# Mutating a minibinder against a Streptomyces anti-sigma factor antagonist

The target is an anti-sigma factor antagonist from Streptomyces sp. col6.

Target sequence: MSPLKITPDETPAGPALQVIGELDYASSAALSLRTEALRLSPGQRLVVDLSGVEFCDSTGITALLAARQHAQAAGATMVLDAVPTHLIRIFTLTGLDQVFTFRPGDLA

Starting binder, 83 residues: MNSVEELKEALKFLVDIFISLFKEAKKMGREKSEAISKIMEEASKAFDEALKTIDDGGSPATLKEELNRLQGYLFEFLQELAA

Every structure and outcome here comes from computation, and nothing has been measured.

## Step 1: M1W/Q71R

Binder M1 makes no lasting contact. Q71, on binder helix 3, hydrogen-bonds to the backbone of target L93 and rests against T94 and G95. With both mutations in place, the binder is predicted to roughly match the starting design, which remains the running best. W1 stays unengaged, and R71 reproduces glutamine's contacts, probably because it too is a long, flexible hydrogen-bond donor.

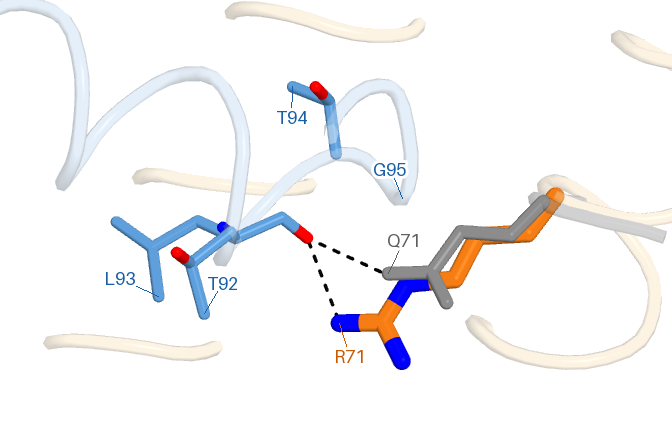
Q71R beside target T92, L93, T94 and G95, with the old side chain gray, the new one orange and the target's residues blue. Each close-up shows one of several predicted models, with close polar atoms joined by dashes; only those that persist from model to model count as bonds in the text.

## Step 2: S20G/M28Q/A82S

On binder helix 1, S20 lies against target T62 and M28 has no stable partner, while A82 on helix 3 grazes target Q69. If you make these mutations, predicted binding goes up, and all three are carried forward. G20 only brushes target T62, Q28 brushes Q69, and S82 brushes Q69 and Q72. Such faint contacts do not explain the gain, and no single mutation can take the credit.

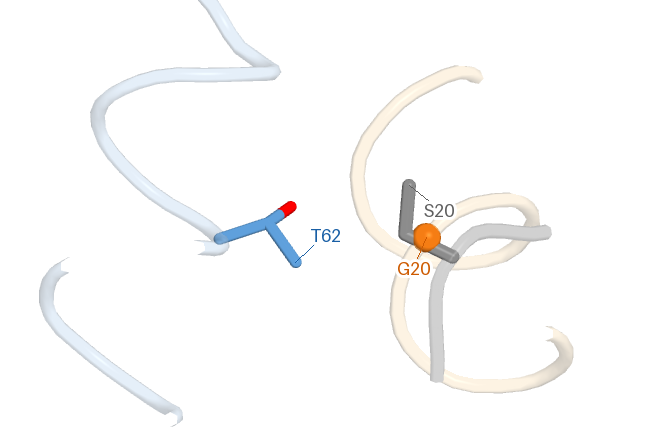
S20G beside target T62.

## Step 3: A10I/F13E/L14S

All three positions lie on binder helix 1: A10 meets target L93, F13 covers D57, S58, I61 and I90, and L14 meets T94. Computationally, the variant compares very unfavorably with the running best and is dropped. No reliable pose emerges. Making two hydrophobic residues polar while enlarging their neighbor plausibly disrupts this largely nonpolar patch.

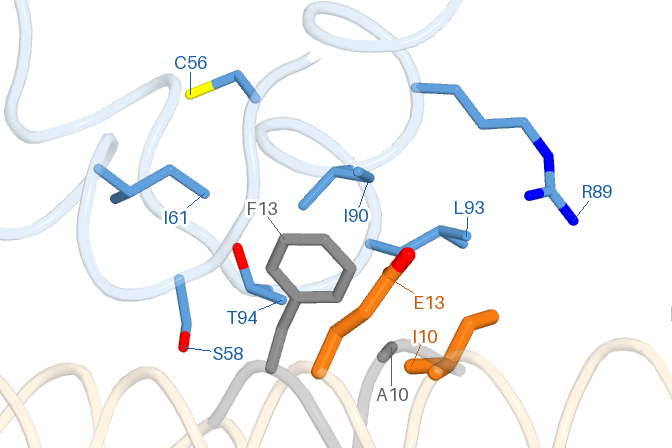
F13E and A10I among target S58, I61, I90, L93 and T94.

## Step 4: F13E

Now binder F13, with its ring against target D57, S58, I61 and I90, changes alone. The variant is predicted to be a far weaker binder, and F13 stays. Again the complex cannot be modelled with confidence. Glutamate presumably sacrifices nonpolar packing and brings a negative charge near target D57, a heavy cost in this particular background.

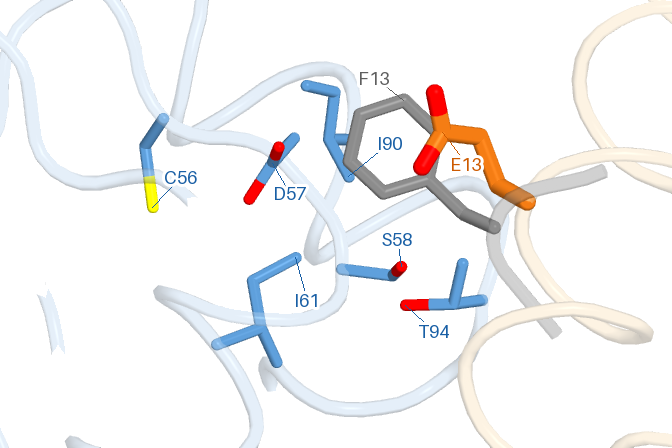
F13E among target D57, S58, I61 and I90.

## Step 5: F13E/G20N/L81S

The same mutation of F13 is joined by changes at binder G20, which skims target T62, and L81, which has a backbone hydrogen bond to target Q69. With these in place, the binder is predicted to about match the running best, which is retained.

E13 merely grazes target D57 and S58, and S81 grazes Q69. N20 packs against target T62 and hydrogen-bonds to S58, which binder D16 releases. Binder I17 gains contact with target S58, and Q71 gains a bond to the T94 backbone. These rearrangements may compensate for the missing ring, so the cost of F13E depends on context.

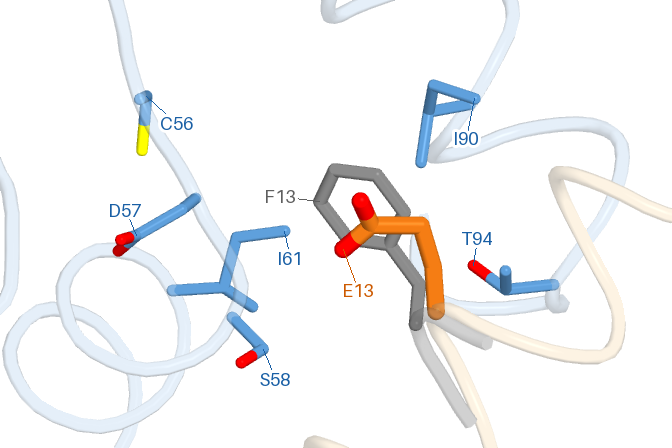
F13E with target D57, S58, I61 and I90.

## Step 6: L74V

L74, on binder helix 3, sits against target L96. If you substitute valine, predicted binding goes down, so leucine stays. V74 scarcely reaches target L96, and binder L81 loses its backbone bond to target Q69. Valine is also hydrophobic, but it appears too short for this gap.

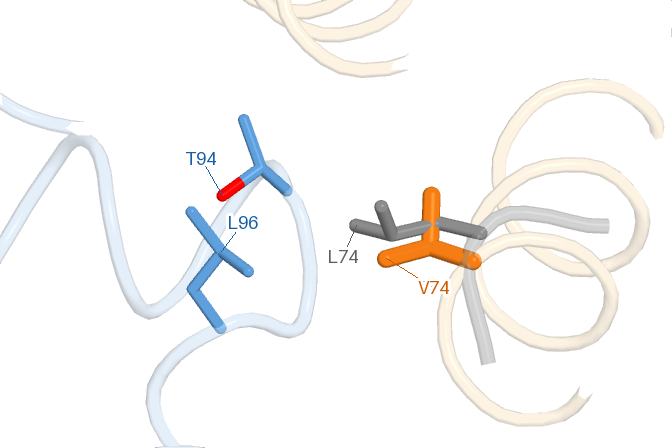
L74V near target T94 and L96.

## Step 7: E9D/A10L/K64L

Binder E9 leans on target I90, A10 meets target L93, and K64 has no regular partner. Computationally, this variant binds far less favorably than the running best and is discarded. D9 loses contact, L64 makes none, and L10 touches both target L93 and T94. That extra contact need not be helpful: leucine may crowd a space suited to alanine, although the shortened acid could also contribute.

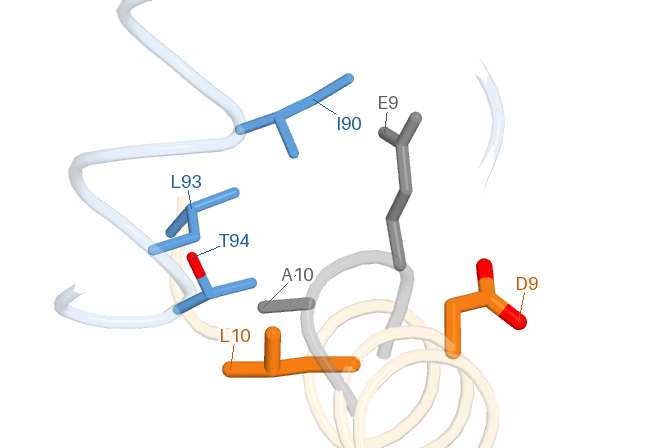
A10L and E9D near target I90, L93 and T94.

## Step 8: L7E/A10Y

Binder L7 lightly touches target L93, which A10 contacts more fully. The L7E/A10Y variant is predicted to be much the weaker binder, and neither mutation is kept. Its placement on the target is uncertain. Tyrosine may be too bulky at position 10, and glutamate is a poor partner for a leucine.

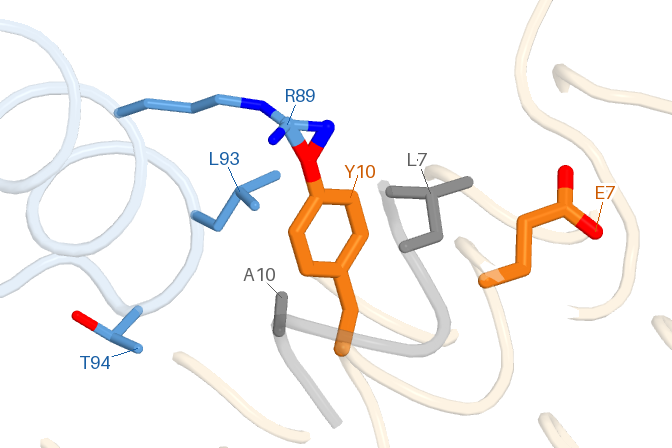
A10Y and L7E near target R89, L93 and T94.

## Step 9: D16V

D16, on binder helix 1, both contacts and hydrogen-bonds to target S58. With valine in place, the binder is predicted to underperform the running best, so D16 stays. V16 still touches target S58 but cannot accept a hydrogen bond from its hydroxyl, a likely reason for the decline. The bond between binder L81 and target Q69 also disappears.

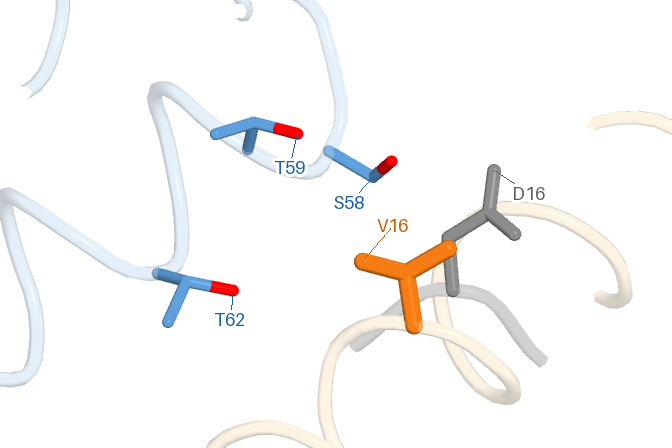
D16V near target S58, T59 and T62.

## Step 10: L21I/L74Y

Binder L21 brushes target T62 and L65, and L74 rests on target L96. If you make both mutations, predicted binding falls sharply, and the pair is dropped. There is no trustworthy pose to inspect. Tyrosine may overfill the space that valine underfilled, but the branching of I21 could matter too.

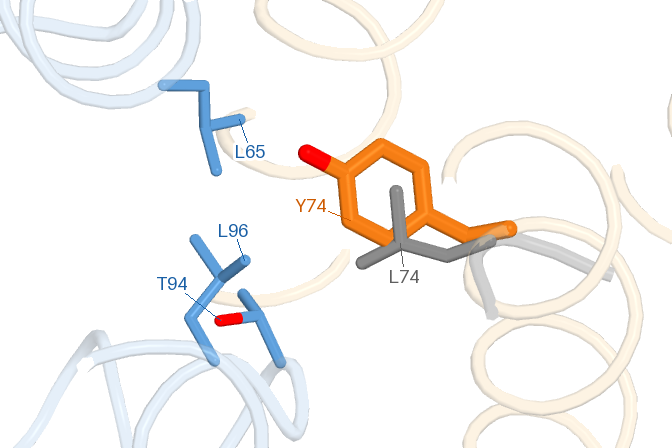
L74Y overlaid on the earlier design's pose, near target L65, T94 and L96.

## Step 11: I17M/Q71W

Binder I17 contacts target I61, while Q71 bonds to the target L93 backbone and lies along T94 and G95. Computationally, the variant compares very poorly with the running best and is set aside. It finds no convincing binding position. A rigid tryptophan may not fit where flexible glutamine and arginine do, though its effect cannot be separated from that of I17M.

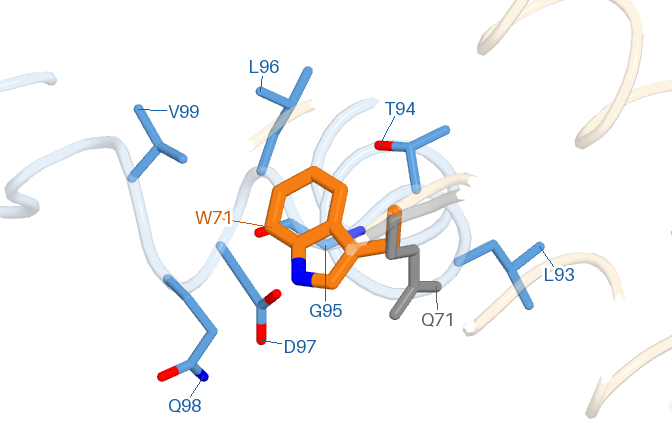
Q71W superimposed on the earlier design's pose, near target L93, T94, G95 and L96.

## Step 12: I17V

Here binder I17, the partner of target I61, loses one carbon. The variant is the weaker binder in the prediction, and isoleucine stays. V17 leaves target I61 and only skims S58, T62 and L65, while binder D16 loses its hydrogen bond to target S58. Isoleucine's extra reach seems to secure this hydrophobic contact.

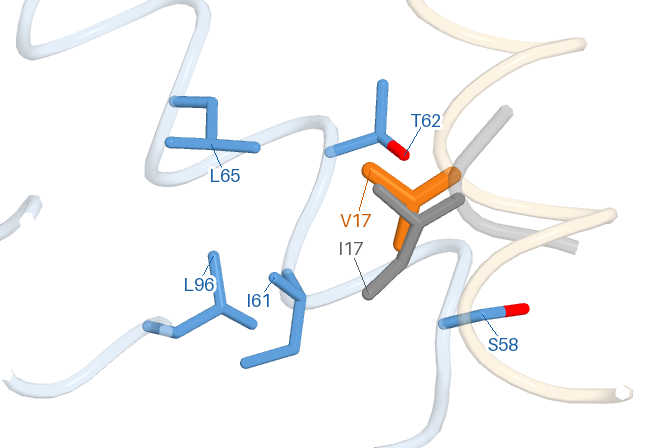
I17V among target S58, I61, T62 and L65.

## Step 13: G20Q/K64A

Binder G20 is in marginal contact with target T62, and K64 has no steady partner. With G20Q/K64A in place, the binder is predicted to be about level with the running best, which stands. Q20 settles against target T62, A64 remains unengaged, and binder L81 loses its bond to target Q69. Position 20 seems to have room for a polar side chain without clearly profiting from one.

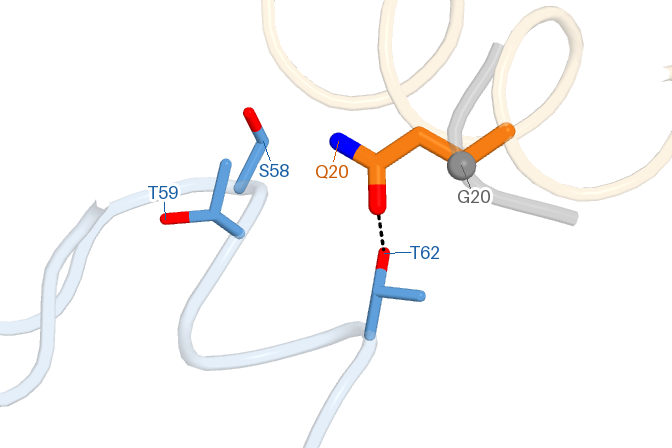
G20Q near target S58, T59 and T62.

## Step 14: A10E/E24V

On binder helix 1, A10 sits against target L93 and E24 grazes target A66. If you make these mutations, predicted binding drops steeply, and neither is retained. The model gives no dependable pose. Isoleucine, leucine, tyrosine and glutamate at position 10 have all accompanied large losses, suggesting a tight space, although none was tried alone.

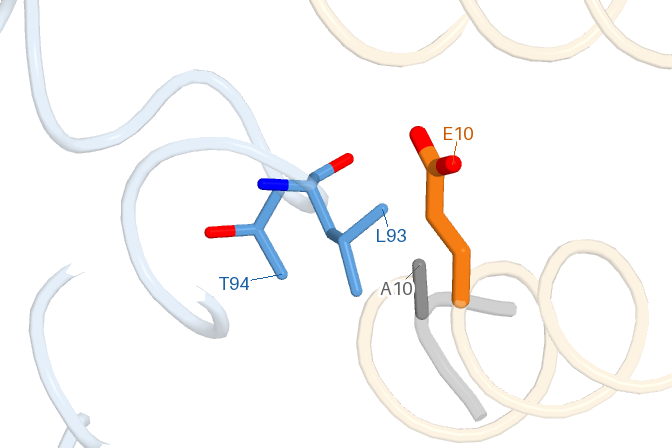
A10E beside target L93 and T94.

## Step 15: L21M

Binder L21 makes only glancing contact with target T62 and L65. Computationally, the binder carrying L21M binds more favorably and becomes the running best. M21 packs against target L65, probably because its longer, unbranched side chain reaches farther. The gain comes despite losing the bond between binder L81 and target Q69, so that bond looks dispensable.

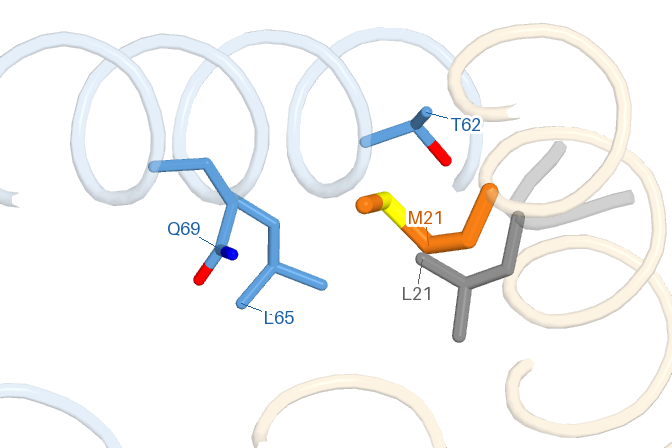
L21M near target T62, L65 and Q69.

## Step 16: E9L/L14I/L78N

In the running best, binder E9 forms a salt bridge with target R89, L14 meets T94, and L78 spans L65 and V99. This variant is predicted to be a much weaker binder and is discarded. L9 loses contact, I14 still meets target T94, and N78 keeps only target V99. Binder M21 also comes away from target L65. Losing both the charge pair and the hydrophobic cover on L65 plausibly explains the fall.

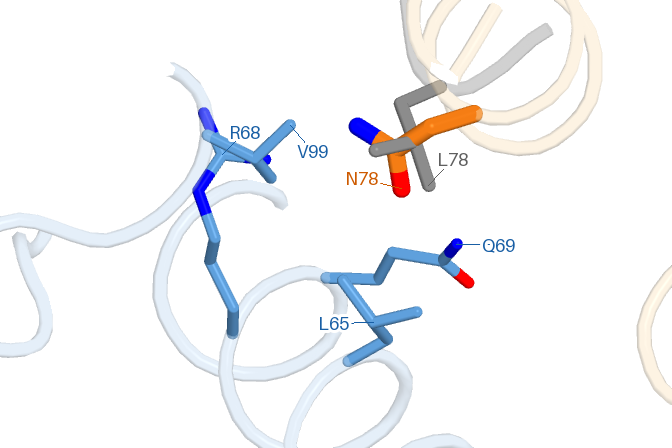
L78N among target L65, R68, Q69 and V99.

## Step 17: F13L/F75R

Binder F13 covers target D57, S58, I61 and I90, while F75 on helix 3 hardly reaches target V99. With F13L/F75R in place, the binder is predicted to outperform the running best, and both mutations are carried forward. L13 contacts target S58 and T94, R75 lies against V99, and binder I17 gains target T94. The smaller leucine may let helix 1 seat differently while staying nonpolar, and arginine's aliphatic stem can pack against valine. Either change could be responsible.

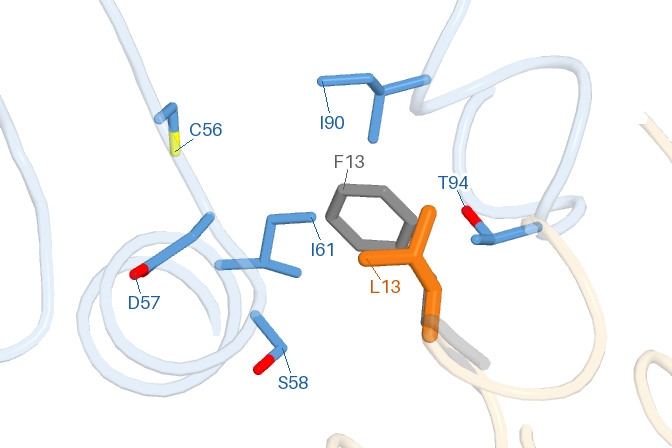
F13L among target S58, I61, I90 and T94.

## Step 18: E6M/L13F

Binder E6 forms a salt bridge with target R89, and L13 touches target S58 and T94. If you make E6M and restore the phenylalanine, predicted binding goes down, so the running best stands. M6 trades the salt bridge for contact with target L93. F13 regains its former partners, but binder I17 loses target T94. The lost charge pair, the returning bulk or both may be the cause.

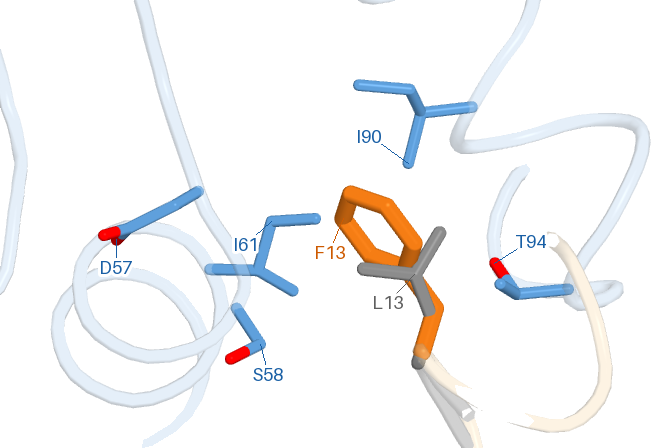
L13F among target D57, S58, I61, I90 and T94.

## Step 19: E24D/R75Y/L81N

Binder E24 rests on target A66, R75 lies against V99, and L81 has a backbone bond to Q69. Computationally, the variant binds less favorably than the running best and is not kept. D24 only grazes target T62, Y75 bonds to the G95 backbone and contacts Q98 and V99, and N81 bonds to Q69. Meanwhile, binder E9, D16 and I17 lose their contacts with target R89, S58 and T94 respectively, though I17 picks up S58. Gains along helix 3 may come at the expense of helix 1.

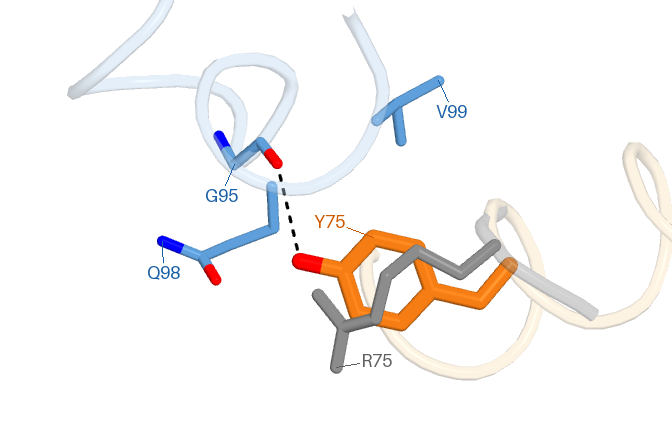
R75Y near target G95, Q98 and V99.

## What the predictions favor

The best design comes from step 17. It carries F13L/S20G/L21M/M28Q/F75R/A82S and is predicted to bind far better than the starting binder, with a confidently modelled interface.

Final binder: MNSVEELKEALKLLVDIFIGMFKEAKKQGREKSEAISKIMEEASKAFDEALKTIDDGGSPATLKEELNRLQGYLREFLQELSA

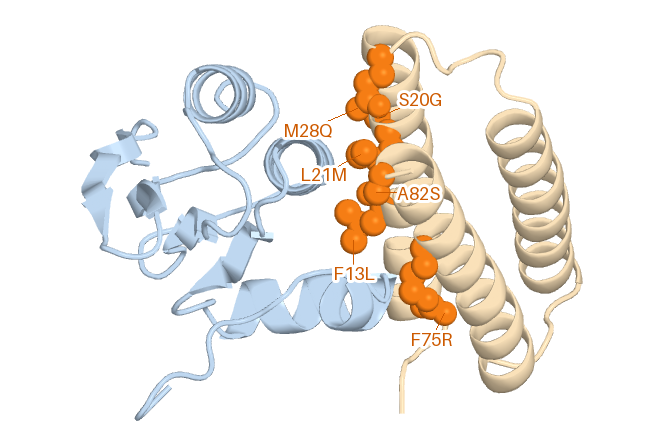
The whole final complex, with the target pale blue, the binder pale orange and side chains that differ from the start as orange spheres.

The predictions favor closely sized nonpolar side chains on binder helices 1 and 3. Helix 1 offers a small A10 to target L93, L13 and L14 to T94, I17 to I61 and T94, and a long M21 to L65. Helix 3 offers L74 to target L96 and L78 to L65 and V99, with the stem of R75 also on V99.

Around this core, the predictions favor polar partners: binder E6 and E9 for target R89, D16 beside S58, and a flexible donor, glutamine or arginine, at 71 for the L93 backbone. In the final model, binder K27 also pairs with target E36, and S82 bonds to target Q69 and Q72, though neither contact was tested in isolation. Binder position 20 appears tolerant.

The predictions argue against shortening binder I17 or L74, replacing D16 with valine, or placing glutamate at 13 without compensating changes. More tentatively, since these mutations came in groups, they disfavor enlarging A10, putting bulky aromatics at 71 or 74, making L78 polar, and removing the acids that face target R89.